The target was chromosome segregation in meiosis protein 2 from Saccharomyces cerevisiae.

Target sequence: MEYEDLELITIWPSPTKNKLCQFIKQNLSKEHVVTQLFFIDATSSFPLSQFQKLVPPTLPENVRIYENIRINTCLDLEELSAITVKLLQILSMNKINAQRGTEDAVTEPLKIILYINGLEVMFRNSQFKSSPQRSHELLRDTLLKLRVMGNDENENASIRTLLEFPKEQLLDYYLKKNNNTRTSSVRSKRRRIKNGDSLAEYIWKYYADSLFE

Starting minibinder sequence: MKILLVIPERGKISAVIRFEDGSVIQLRPDNTLELLGSYSSSSEASLRRFEKYQKNKEELIKEIEEAIDKF

The predicted pose of the binder on its target:
Amino acid sequence: MEYEDLELITIWPSPTKNKLCQFIKQNLSKEHVVTQLFFIDATSSFPLSQFQKLVPPTLPENVRIYENIRINTCLDLEELSAITVKLLQILSMNKINAQRGTEDAVTEPLKIILYINGLEVMFRNSQFKSSPQRSHELLRDTLLKLRVMGNDENENASIRTLLEFPKEQLLDYYLKKNNNTRTSSVRSKRRRIKNGDSLAEYIWKYYADSLFE
Amino acid sequence: MKILLVIPERGKISAVIRFEDGSVIQLRPDNTLELLGSYSSSSEASLRRFEKYQKNKEELIKEIEEAIDKF
């Protein structure tokens, strides 16, 4: 999968470590563009050992790939929202610099992959710190801001958001996909009395544009 | 030295550090070090640097933390 195949907000259910490493290598190796990965992680799951095998850091051509990976621990939605603000500032500054440098500088386009793992942990922690209502508002506001940022028509800088969730949190999605019937859809609406639907199903229903694999 | 990657983990860090001779030291969260090297004709300087950090891992960790603060 390439950056150009990503929608504004894409869900990636249960990627293997090998698939994640290949995705990172493929996208950050592209020439004539600067691709940066912001790996935002609540569960300390970056696959370093596998990545080093695929992208040996001893090879000088791989230094640029490593320099474009930024790994942040993020434990709640307040921290995620702050990261979103920083990303907006990066995108805005890149736009300003491109306008100033049109005469003498050829700047390569900037592409940001915002990869979020453990969003359900961040959401739960925010509920404990404040309230379920405020956490829901912060989740909504953060995801909508990421959509606005990704929908920006700035050709010199862009962002796409990729959300990792376990497949087990998308069970209703996979049941409907296998069933492939309209009656399933109607039955699911009539059973919407469950308040315990997973965060992944909620985001798929209201915010995500696509599912990768 | 150049810090290629830092992974924060609950008061500990993992890091990948490349030196000007192309050798790489990996720091793991359990504070073990691994030398990933260019090779066979590896310089004695690279091995001595690795042994220095093996004897005093706190020095390497301190240098990494100072470099992170300057980002």

All structures and binding effects described here were predicted by computation, and none was measured.

The first trial introduced P8F into the binder's first strand, where P8 formed a backbone hydrogen bond with target T73. The predicted binding verdict on P8F was unfavorable, and the starting design remained the running best. The mutant could not be placed reliably on the target, so its contacts offered no explanation.

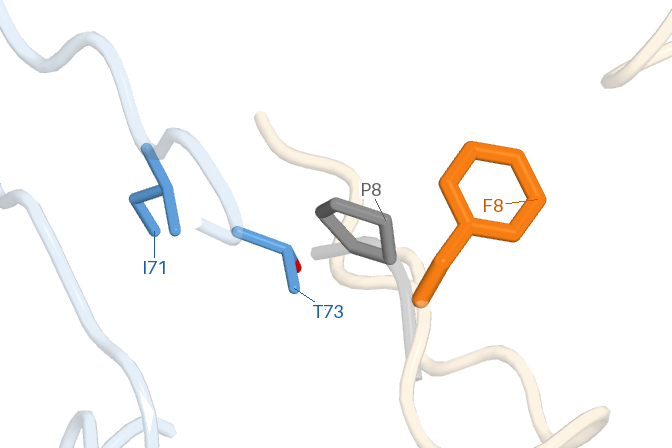
P8F is shown with target I71 and T73, with the old side chain in gray, the new one in orange and target residues in blue. Dashes in these pictures mark polar contacts in a single prediction; only those that persist from model to model count as bonds in the text.

The second trial, Q26N, shortened a third-strand side chain that hydrogen-bonded to target Q52. Bearing this mutation, the binder was predicted to bind far more strongly, and it became the running best. N26 kept the bond, and binder loop residue L36 gained contact with target P57. Asparagine carries the same amide as glutamine on a shorter, less flexible stem, which may have lowered the cost of holding it in place.

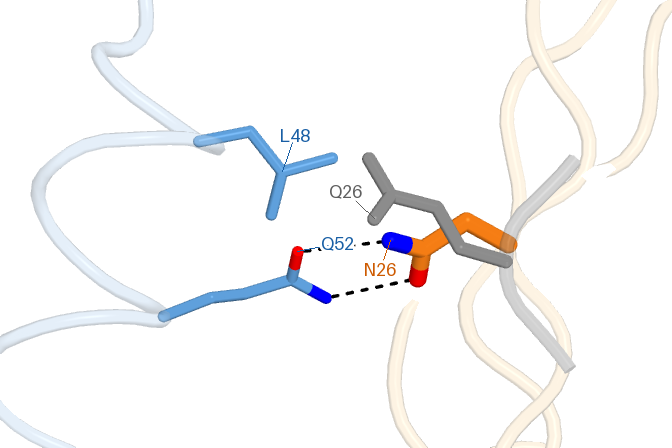
Q26N is shown with target L48 and Q52.

Next came I7M, at a first-strand residue that rested against target L48 and I71. The result was a looser predicted binder than the running best and was set aside. M7 reached the same partners, while binder L36 lost touch with target P57. Flexible methionine may have supported the strand less well than beta-branched isoleucine.

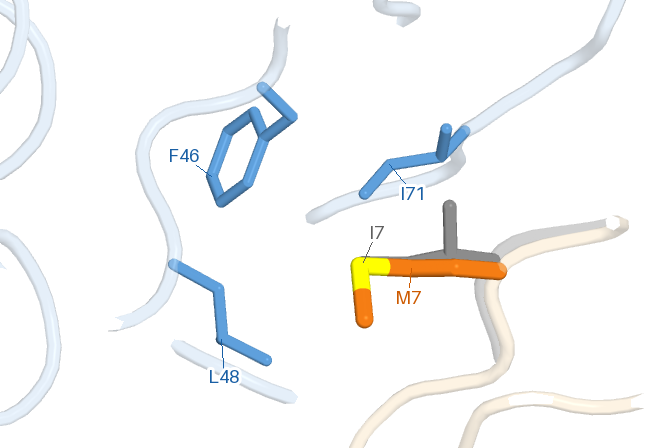
I7M is shown with target F46, L48 and I71.

In the third strand, binder V24 lay against target P57 and T58, and the fourth trial made V24S. The mutant was expected to be a far poorer binder than the running best, so valine stayed. S24 touched P57 but no longer T58, and new contacts from binder I7 and F71 to target F46 and R70, respectively, did not compensate. Serine was probably too small and polar to cover this patch.

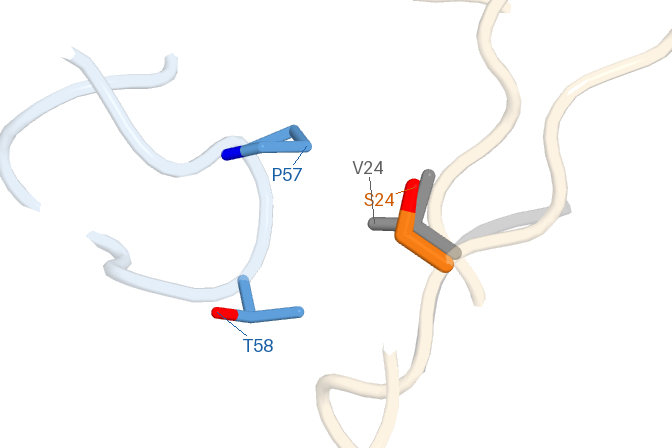
V24S is shown with target P57 and T58.

The fifth trial made R18M in the second strand, where the arginine hydrogen-bonded to the backbone of target P57 and T58 and leaned on target V63. The prediction was impaired binding, and arginine was retained. M18 preserved the V63 contact but could not donate hydrogen bonds, a likely cause of the decline. Binder L4 also lost target P57 and Y66, although binder Y39 reached target P60.

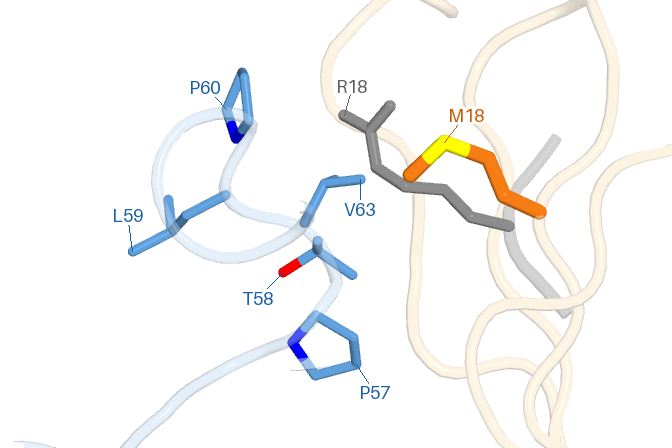
R18M is shown with target P57, T58, L59, P60 and V63.

The sixth trial paired P8Y with E9S in the first strand. P8 touched target I71 and made its backbone bond to T73, while E9 only grazed target S44 and T73. With both mutations in place, the binder roughly matched the running best in predicted binding, and neither was kept. Y8 retained the backbone bond without the I71 contact, and S9 hydrogen-bonded to S44. Binder I7 traded target L48 for F46, binder F71 reached target I83 and K86, and binder L5 lost target Y66. These gains and losses may have cancelled.

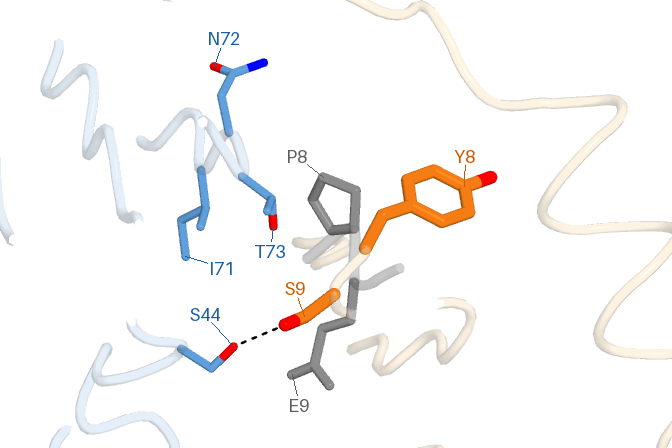
P8Y and E9S are shown with target S44, I71, N72 and T73.

L4K altered a first-strand leucine nestled among target P57, V63 and Y66. Here the computed verdict was strongly unfavorable, and the mutation was dropped. No dependable binding arrangement emerged. The leucine's partners formed a largely nonpolar surface, where burying a charged lysine would probably have been costly.

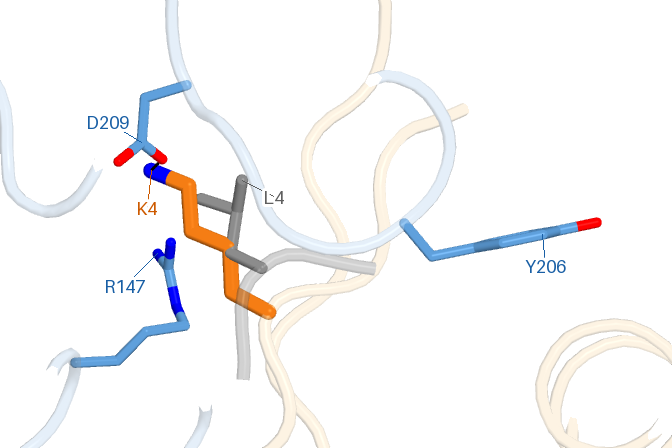
L4K is shown with target R147, Y206 and D209, with the old binder overlaid on the new pose.

The eighth trial combined R18L and V24E. Both original residues engaged target P57 and T58, the arginine through hydrogen bonds and the valine through packing, and R18 also touched target V63. Bearing this pair, the binder was predicted to bind far less strongly and was discarded. Its placement on the target was uncertain. Removing a hydrogen-bond donor while bringing a negative charge near backbone carbonyls could explain the result, but the two effects could not be separated.

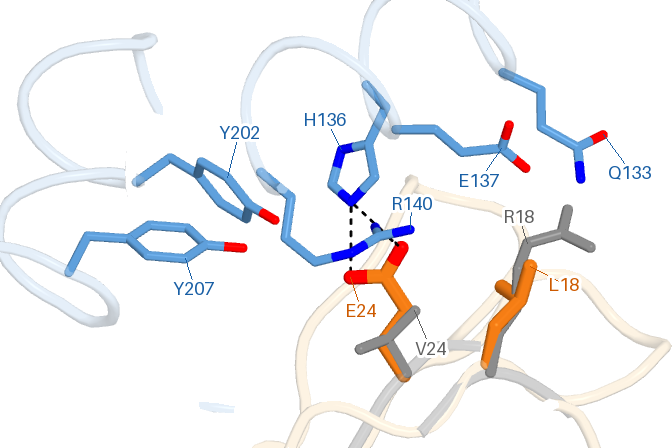
R18L and V24E are shown with target Q133, H136, E137, R140, Y202 and Y207, with the old binder overlaid on the new pose.

P8Q and E65R were then evaluated together. P8 contacted target I71 and T73, whereas E65, in the binder's second helix, had no lasting target partner. The result was a slightly tighter predicted binder, and both mutations were carried forward. Q8 kept the backbone bond to T73 but not the I71 contact, R65 found no steady partner, and binder I7 lost target L48. The contacts did not explain the gain, and neither mutation could be credited alone.

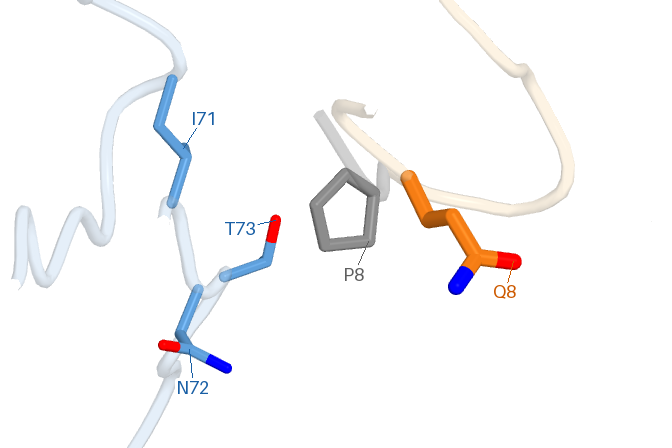
P8Q is shown with target I71, N72 and T73.

The tenth trial, Q8R, replaced the new glutamine, whose backbone bonded to target T73. This was expected to be a much poorer binder than the running best, so Q8 stayed. The backbone bond survived, but binder L4 lost target Y66, binder V16 lost target L48, and binder R18 lost its bond to target P57. Binder K2, I7 and Y39 gained packing against target E67, L48 and P60, respectively. Such scattered changes suggested that the binder had shifted into a poorer fit.

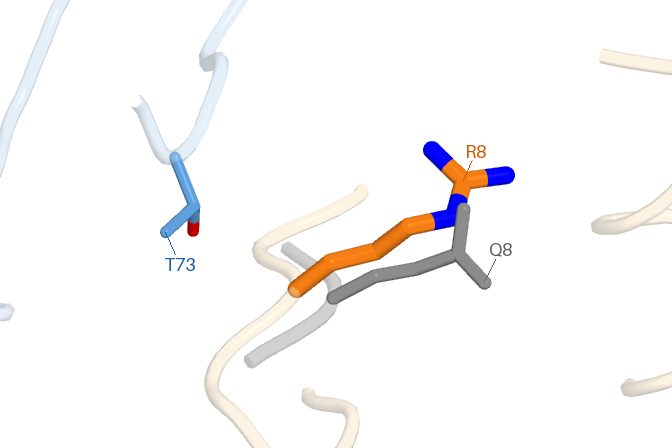
Q8R is shown with target T73.

L60F changed a second-helix residue that made no persistent contact with the target. Modelling indicated slightly improved binding, and the mutant became the running best. F60 likewise had no steady target partner, so any benefit was presumably indirect, perhaps through packing within the binder.

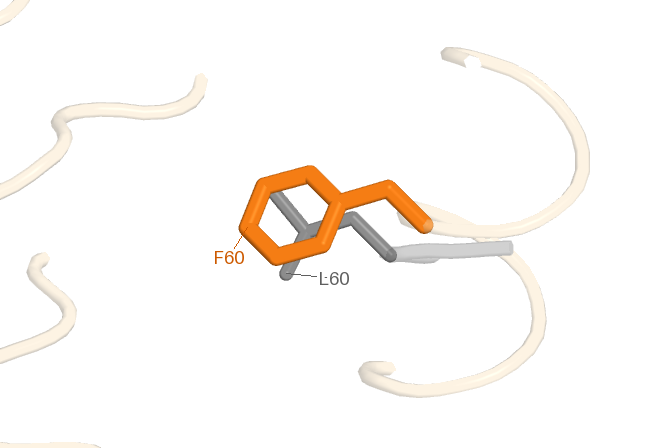
L60F is shown, with no target residue near enough to be drawn.

The twelfth trial, N26Q, restored the original residue at the position hydrogen-bonded to target Q52. With glutamine back in place, the binder was predicted to underperform the running best, and N26 was retained. The bond persisted, while binder L5 exchanged target I69 for F46. Comparisons in both directions thus favored the shorter amide, suggesting that the geometry of the bond mattered beyond its mere presence.

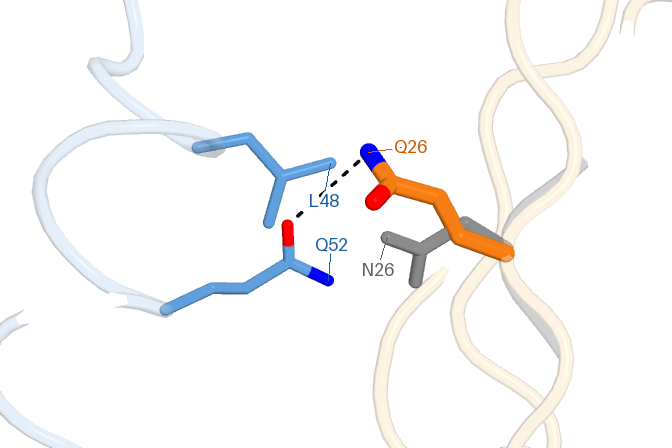
N26Q is shown with target L48 and Q52.

V24I added a carbon to the binder side chain lying against target P57 and T58. The predicted verdict was unfavorable, and the mutation was not adopted. I24 kept both partners, but binder L36 lost contact with P57. Since isoleucine shares valine's nonpolar, branched character, the extra bulk was the likely difficulty.

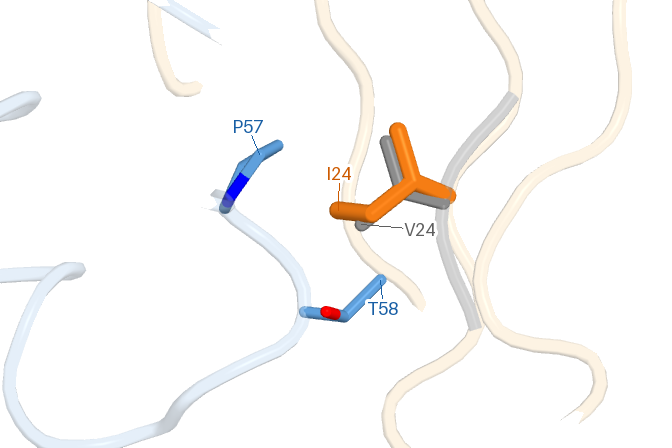
V24I is shown with target P57 and T58.

The fourteenth trial made S14F in the second strand, where the serine only brushed target L48. Bearing S14F, the binder had essentially unchanged predicted binding strength, and the running best stood. F14 and binder I7 both settled against L48, but binder R18 lost its bonds to the backbone of target P57 and T58. Better nonpolar packing in one place may have offset lost hydrogen bonding in another.

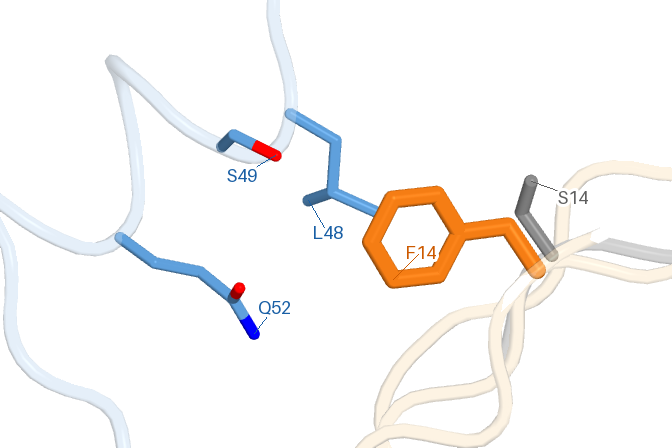
S14F is shown with target L48, S49 and Q52.

V24M put a longer, unbranched side chain in place of the valine touching target P57 and T58. The resulting binder was computed to be far looser than the running best and was rejected. It had no reliable docking position. Together with the serine and isoleucine results, this suggested that the site needed valine's compact shape as well as its nonpolar character.

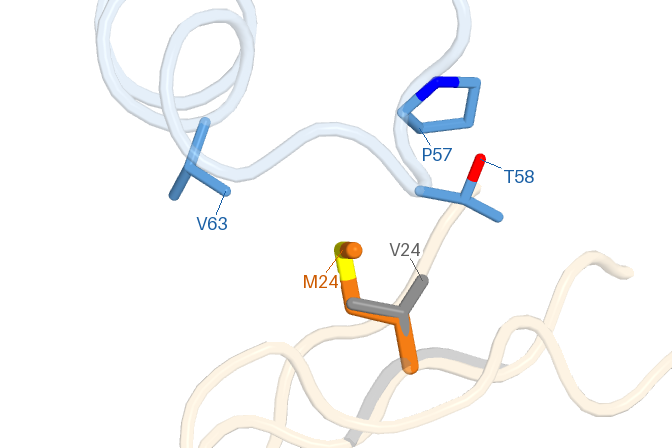
V24M is shown with target P57, T58 and V63, with the old binder overlaid on the new pose.

The sixteenth trial, L36S, replaced the binder loop leucine that rested on target P57. The mutant was predicted to be about on par with the running best, and leucine stayed. S36 only skimmed target Q52, P57 and T58. The leucine's contact therefore seemed dispensable, making it an unlikely explanation for the earlier effects of Q26N, I7M or V24I.

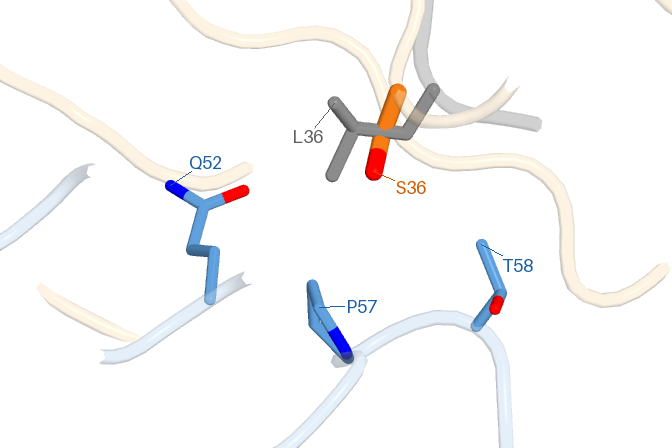
L36S is shown with target Q52, P57 and T58.

R18V substituted a short nonpolar residue for the arginine that bonded to target P57 and T58 and touched V63. The calculation gave severely impaired binding, and the mutation was discarded. V18 made no lasting target contact, and binder V16 lost target L48. Binder Y39 gained a bond to the P57 backbone, and binder K2 and I7 gained packing against target E67 and L48, respectively. Valine probably lacked both the reach and the hydrogen-bond donors to stand in for arginine.

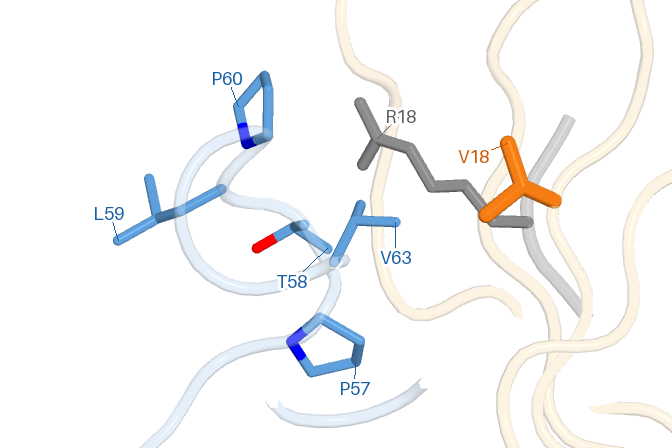
R18V is shown with target P57, T58, L59, P60 and V63.

The eighteenth trial placed two aromatic residues in the first strand, through I7F and E9W. I7 had touched target F46 and I71, and E9 had hydrogen-bonded to target S44. With this pair in place, the binder approximately matched the running best in predicted binding and did not replace it. F7 contacted target L48 and I71, while W9 spread across target A42, T43, S44, T73 and L75. Binder Y39 also engaged target T58 and L59, and binder K2 lay against target E67. The broader interface brought no clear benefit, possibly because the S44 bond and F46 contact were lost.

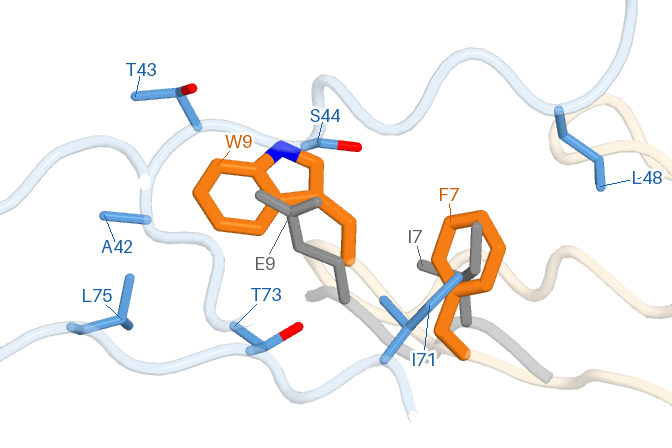
I7F and E9W are shown with target A42, T43, S44, L48, I71, T73 and L75.

R18N put a short polar side chain where arginine reached target V63 and the backbone of P57 and T58. The modelled verdict was unfavorable, and R18 was kept. N18 scarcely reached P57 and V63, suggesting that it was too short to supply the hydrogen bonds. Elsewhere, binder K2 gained packing against target E67, and binder E9 bonded to target T73 but approached the similarly charged target D41.

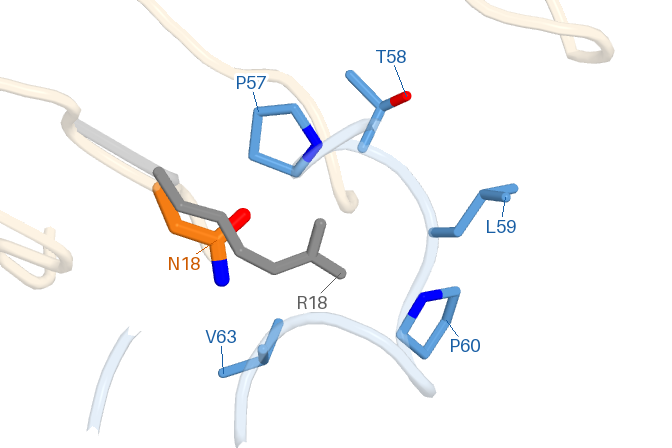
R18N is shown with target P57, T58, L59, P60 and V63.

The best design overall came from the eleventh trial and carried P8Q, Q26N, L60F and E65R. It was predicted to bind far better than the starting design, with moderate confidence in its modelled interface.

Final sequence: MKILLVIQERGKISAVIRFEDGSVINLRPDNTLELLGSYSSSSEASLRRFEKYQKNKEEFIKEIREAIDKF

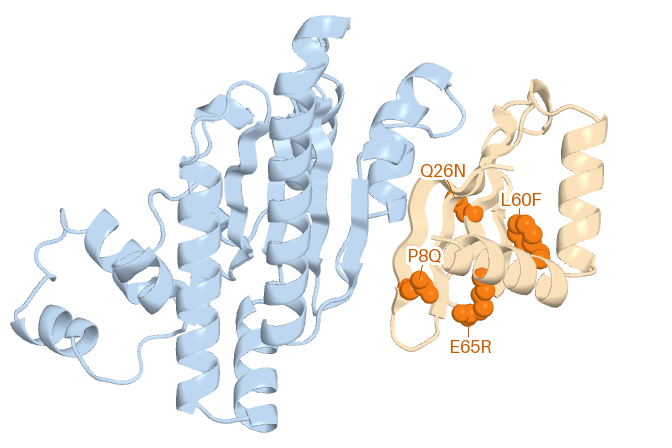
The whole final complex is shown with the target in pale blue, the binder in pale orange and side chains that differ from the start as orange spheres.

Against this target, the predictions favored binder strands presenting a nonpolar face. Binder L4, L5, I7 and V16 together covered target F46, L48, P57, Y66, I69 and I71. The target loop at P57 and T58 was particularly selective, favoring a long hydrogen-bond donor, arginine, at binder position 18 and a compact nonpolar valine at position 24. The largest gain came from the short amide of binder N26 facing target Q52. Further polar links joined binder K2 to target E67 by a salt bridge, and binder E9 and the Q8 backbone to target S44 and T73, respectively, by hydrogen bonds.

The predictions disfavored lysine at binder position 4, methionine at 7, phenylalanine or arginine at 8, glutamine at 26, and every replacement tried at 18 and 24. Added aromatic contacts at positions 7, 9 and 14 brought no net gain. What they favored was a close match of side-chain length, shape and chemistry to each site, more than a larger area of contact.